User: The target is the bacterial divalent-cation tolerance protein CutA.

Target sequence: MLRVVLCNCSPNESKELARTLIEERLAACVNILPSITSCYVWQNELCEEEEHTLLIKTTDKRYHAMKERLEELHSYDVPEIIALNTDDVLDSYARWAHEQTS

Starting minibinder: GGQRASEEERRRRRAERLVRKLTRKLSKIENGEMAPEKIAGSIRIIEVLIEQLAASGPEFEEVARRLMERLEAIRRR

A model of the two together, with the target as the first chain:
Amino acid sequence: MLRVVLCNCSPNESKELARTLIEERLAACVNILPSITSCYVWQNELCEEEEHTLLIKTTDKRYHAMKERLEELHSYDVPEIIALNTDDVLDSYARWAHEQTS
Amino acid sequence: GGQRASEEERRRRRAERLVRKLTRKLSKIENGEMAPEKIAGSIRIIEVLIEQLAASGPEFEEVARRLMERLEAIRRR
């Protein structure tokens, strides 16, 4: 099964994080969504930060290794890493993704 | 007014944590404690993060320079 994983990061590191996940065969594909604004409350103050979102396509087999490596590489102490199970995936795409993450 | 001061303090704290993380990573490579297949990706990320650290404020420029020297020494091995 494939997993789609969302991870926010600083704009400076997004390309190298994506490259490393692909080269180490921990993800089949990573889309980088640039120029997002992250809004949240921290210590009773509204915070806004510019970030990039990594849209990571990986497999159940590689997910835990991918998460561990991403946490290790990531500049944040507690990075936002949220995994979503897929309900349905085009068979040929899933086959390709498993080959890239073998 | 106070929003900018809070943002700068969060940025500074983030940079301080980054110094510790980069130092640990470089030490693992220098001591032979990092799996060989992880070294190339780690080196590339460390370089990007050192540059980010240098841009975090004047108080981080010297430590970033020292970290970059360590990274370059690893590359020469």

Reply: All structures and binding effects that follow, however believable, are computed rather than measured.

User: What does K25V do to the binder?

Reply: Predicted affinity is about unchanged, so the starting design remains the incumbent. In the binder's first helix, K25 hydrogen-bonds to the backbone of target E72, which valine only grazes. Binder K28 gains a salt bridge to E72 as K38 loses one, so the changes may cancel.

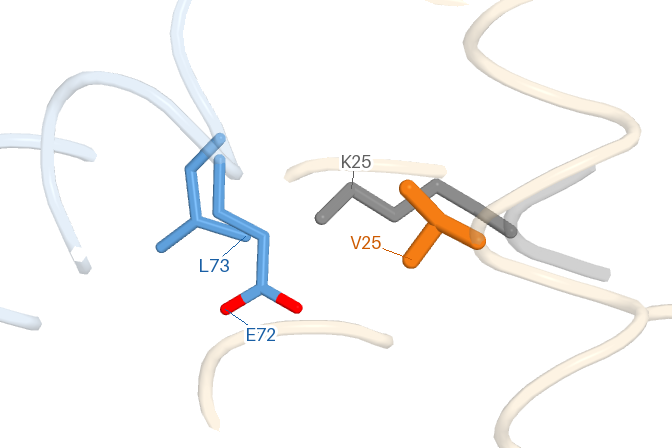
K25V near target E72 and L73, with the old side chain gray, the new one orange and target residues blue. The close-ups each come from a single predicted structure, whose polar contacts are dashed; the text counts only contacts that most of the models share.

User: And R44I, in the second helix?

Reply: It underperforms badly in silico. R44 lies against target E16 and R19 and forms salt bridges with E16 and E23, which probably outweigh repulsion from R19. Isoleucine cannot form those bridges, and the model finds no reliable placement for the mutant.

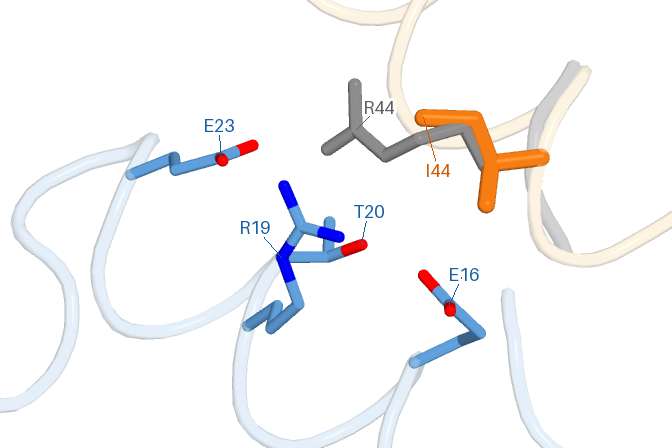
R44I with target E16, R19, T20 and E23.

User: How does L18K fare?

Reply: Its predicted affinity is lower. L18, in the first helix, rests on target S75, whereas lysine finds no stable partner. Binder V48 and Q52 also lose their contacts with target N12 and S10, respectively.

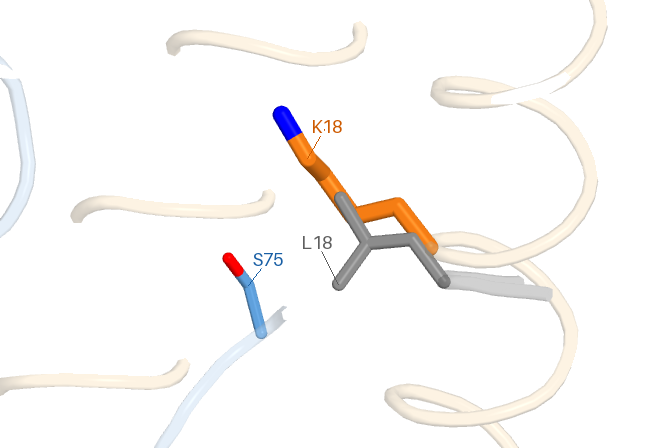
L18K beside target S75.

User: What about the opposite charge, L18E?

Reply: This too is predicted to be harmful. Glutamate hardly reaches target S75, and a new hydrogen bond from binder K25 to the backbone of target L73 does not compensate. Since both charges do worse, leucine's nonpolar packing seems to be what counts.

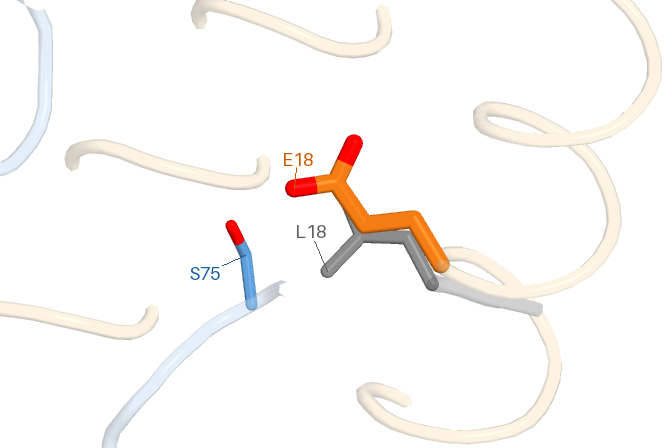
L18E beside target S75.

User: What happens with R44S?

Reply: The mutant is less likely to bind, by the model. Serine only brushes target E16, and arginine's salt bridges are gone. Binder R10 gains a bridge to target E49, but V48 loses its packing on target N12.

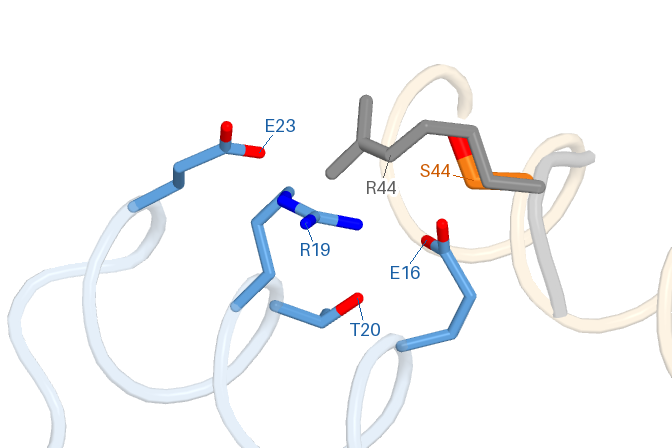
R44S with target E16, R19, T20 and E23.

User: And R44H?

Reply: Predicted affinity is far lower, with no dependable pose. Histidine is shorter than arginine and mostly neutral, so it probably cannot bridge target E16 and E23.

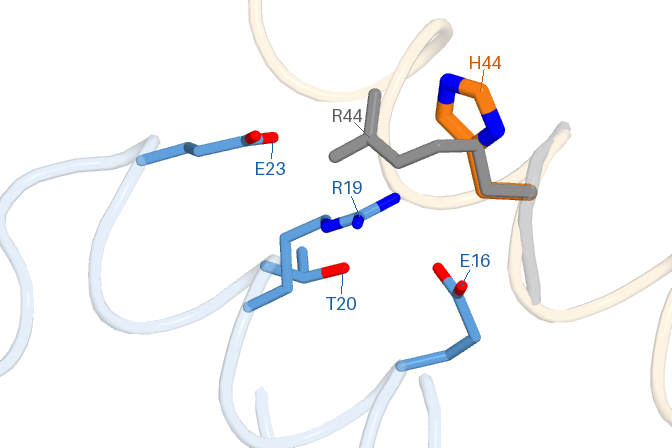
R44H with target E16, R19, T20 and E23.

User: What does the neighboring mutation I45K do?

Reply: It is predicted to be very harmful. Binder I45 nestles against target E16, L17 and L73, and the lysine mutant has no convincing bound arrangement. Placing a charge against those leucines is presumably costly, even with a glutamate nearby.

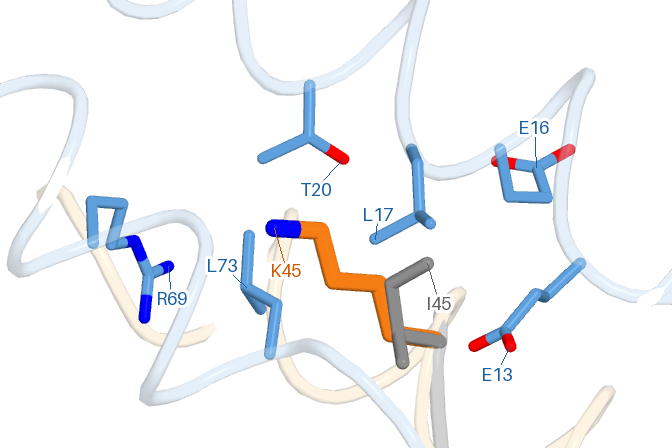
I45K, overlaid on the incumbent's pose, among target E13, E16, L17, T20, R69 and L73.

User: How about I45D?

Reply: It also underperforms severely in silico, and its placement is uncertain. Aspartate replaces isoleucine's hydrophobic surface with a negative charge near target E16. Both mutants suggest that the patch around target L17 and L73 needs a nonpolar partner.

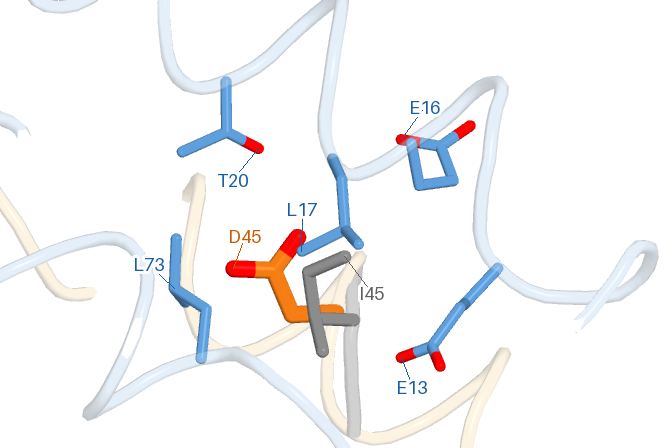
I45D, overlaid on the incumbent's pose, among target E13, E16, L17, T20 and L73.

User: What is the effect of G41Q?

Reply: By the model, binding becomes much less likely, and no trustworthy pose emerges. G41, in the binder's second helix, only skims target T20, E24, R69 and L73. Having no side chain may be its contribution, letting the helix approach more closely than glutamine would allow.

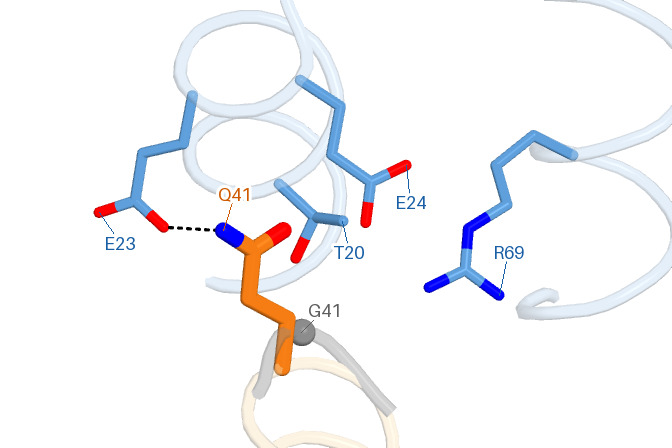
G41Q facing target T20, E23, E24 and R69.

User: And S6A, near the start of the binder?

Reply: That is predicted to be harmless, with no real gain, so the incumbent stays. Serine hydrogen-bonds to target E45, while alanine makes only glancing contact. The bond apparently adds little, perhaps because water can take its place.

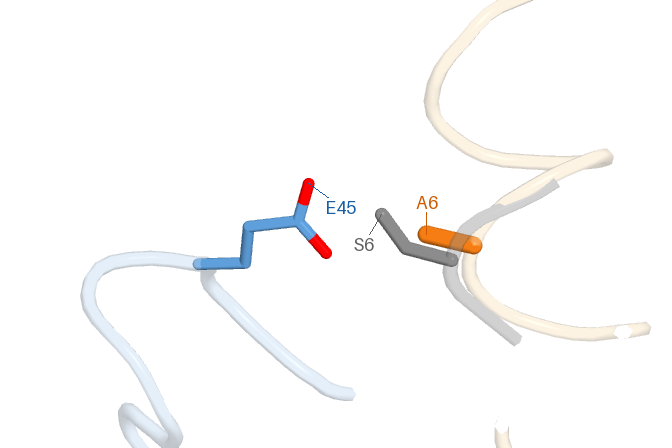
S6A beside target E45.

User: What does K25L give?

Reply: It outperforms the starting design in silico and becomes the incumbent. Lysine's hydrogen bond to the backbone of target E72 gives way to leucine packing on that residue. Glutamate has a nonpolar stem, which leucine plausibly covers better than the shorter valine does.

Nearby, binder K21 gains packing on target H74 and shifts a backbone hydrogen bond from target Y76 to E72. Binder R10 gains a salt bridge to target E49, while K38 loses its bridge to E72.

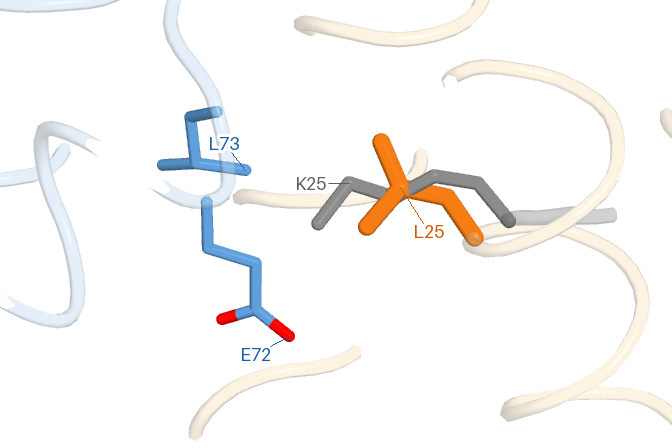
K25L near target E72 and L73.

User: On that incumbent, what does R44V do?

Reply: Predicted affinity falls sharply. Valine still packs on target E16 but offers no salt bridge to E16 or E23. Every replacement tried here lacks arginine's long reach and positive charge, the likely common cause, though the contacts do not explain why serine costs less.

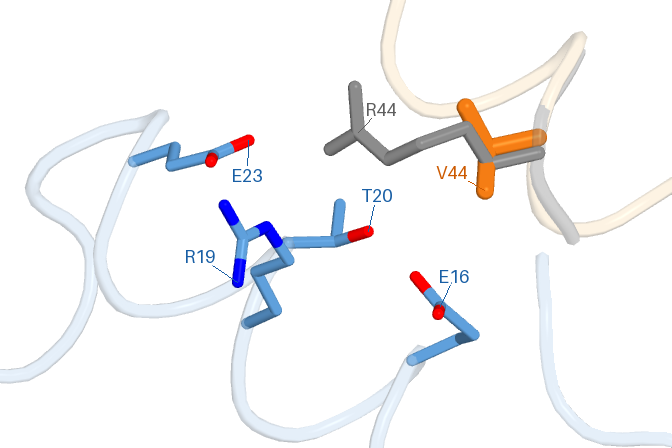
R44V with target E16, R19, T20 and E23.

User: How does K38R compare?

Reply: It performs about the same in silico and is not kept. In the binder's second helix, either residue packs on target R69 and makes a backbone hydrogen bond with it. Arginine adds a salt bridge to target E72 but brings its charge close to R69, and binder R10 loses its bridge to target E49. These effects may offset one another.

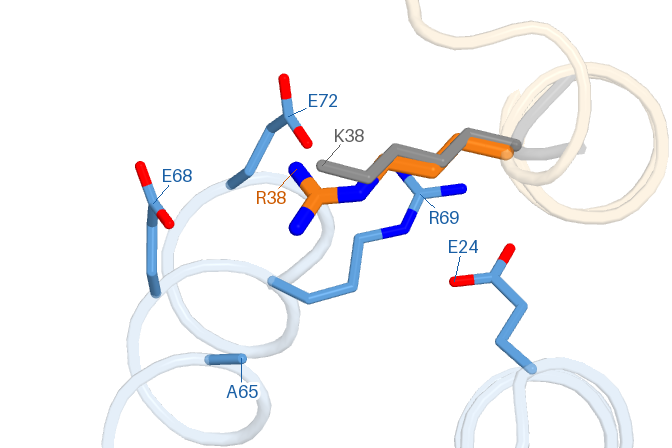
K38R among target E24, A65, E68, R69 and E72.

User: What about R17P?

Reply: The mutant is more likely to bind, by the model, and takes over as the incumbent, retaining L25. Both arginine and proline pack on target D77. Binder K21 gains packing on target E72, and its hydrogen bond moves from the backbone of E72 back to that of Y76.

Proline usually disrupts helices, and here it may subtly reshape the first one, but the contacts do not clearly account for the gain.

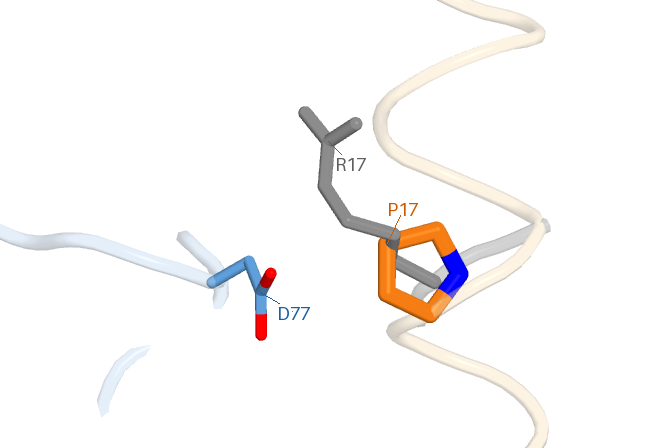
R17P beside target D77.

User: And L25A?

Reply: Predicted affinity is lower than the incumbent's. Leucine's packing on target E72 disappears, with no steady contact from alanine, and binder K21 stops packing there too. Together with the valine mutant, this suggests that a nonpolar residue here needs enough length to help.

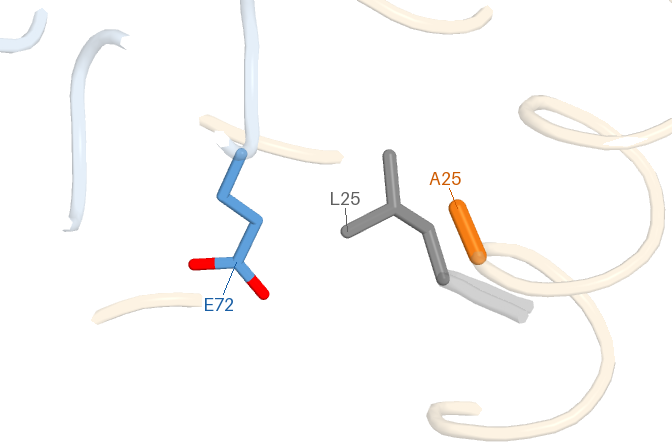
L25A beside target E72.

User: What does K21P do?

Reply: It underperforms by a wide margin in silico, leaving no credible pose. From the binder's first helix, K21 hydrogen-bonds to the backbone of target E71, H74 and Y76 and packs on E72 and H74. Its charged tip suits the carbonyls where a target helix turns into a loop. Proline cannot donate those bonds and may also distort the binder's helix.

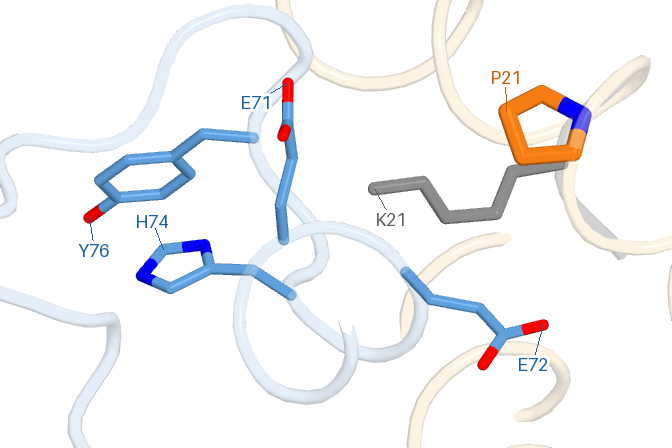
K21P, overlaid on the incumbent's pose, with target E71, E72, H74 and Y76.

User: How does L49H fare?

Reply: It is predicted to be helpful and becomes the incumbent. In the binder's second helix, histidine keeps leucine's packing on target S75, adds packing on E13 and hydrogen-bonds to the backbone of L73. A ring that both packs and donates a hydrogen bond seems well suited to this polar spot.

Elsewhere, binder R10 gains packing on target E49, while R13 loses a hydrogen bond to target Q43 and K21 loses its packing on target E72.

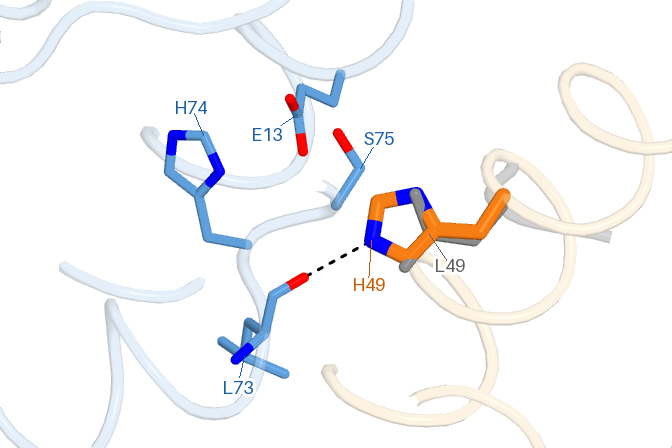
L49H with target E13, L73, H74 and S75.

User: Which design is best overall?

Reply: The one carrying R17P/K25L/L49H. It far outperforms the starting design in silico, and its interface is predicted with confidence.

Final sequence: GGQRASEEERRRRRAEPLVRKLTRLLSKIENGEMAPEKIAGSIRIIEVHIEQLAASGPEFEEVARRLMERLEAIRRR

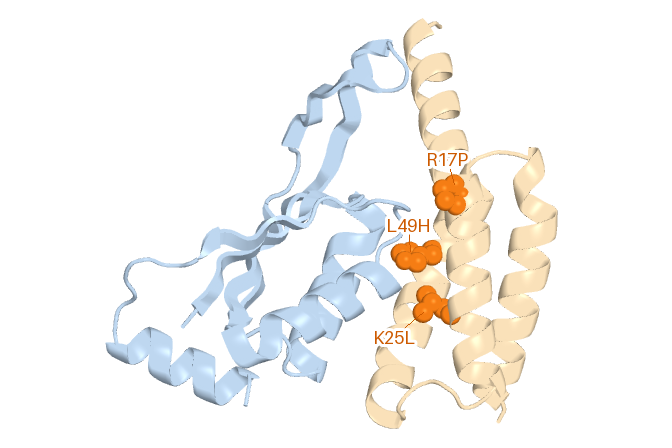
The whole final complex, with the target pale blue, the binder pale orange and side chains that differ from the start as orange spheres.

User: What does this target want from a binder?

Reply: The predictions favor two helices that combine well-placed positive charges with close packing. On the first, they favor lysine at 21 for the backbone of target E71, H74 and Y76, flanked by leucine at 18 for S75 and at 25 for E72. Proline at 17, against target D77, is favored for unclear reasons.

On the second, they favor glycine at 41, arginine at 44 for target E16 and E23, hydrophobic isoleucine at 45 for L17 and L73, and histidine at 49 for E13, S75 and the L73 backbone. Binder positions 6 and 38 tolerate the conservative mutations tried.

The model disfavors charges at binder positions 18 and 45, alanine at 25, proline at 21, glutamine's bulk at 41 and shorter, uncharged residues at 44. Although the target surface is rich in glutamate, positive charge appears useful only where it reaches a suitable partner without displacing nonpolar packing.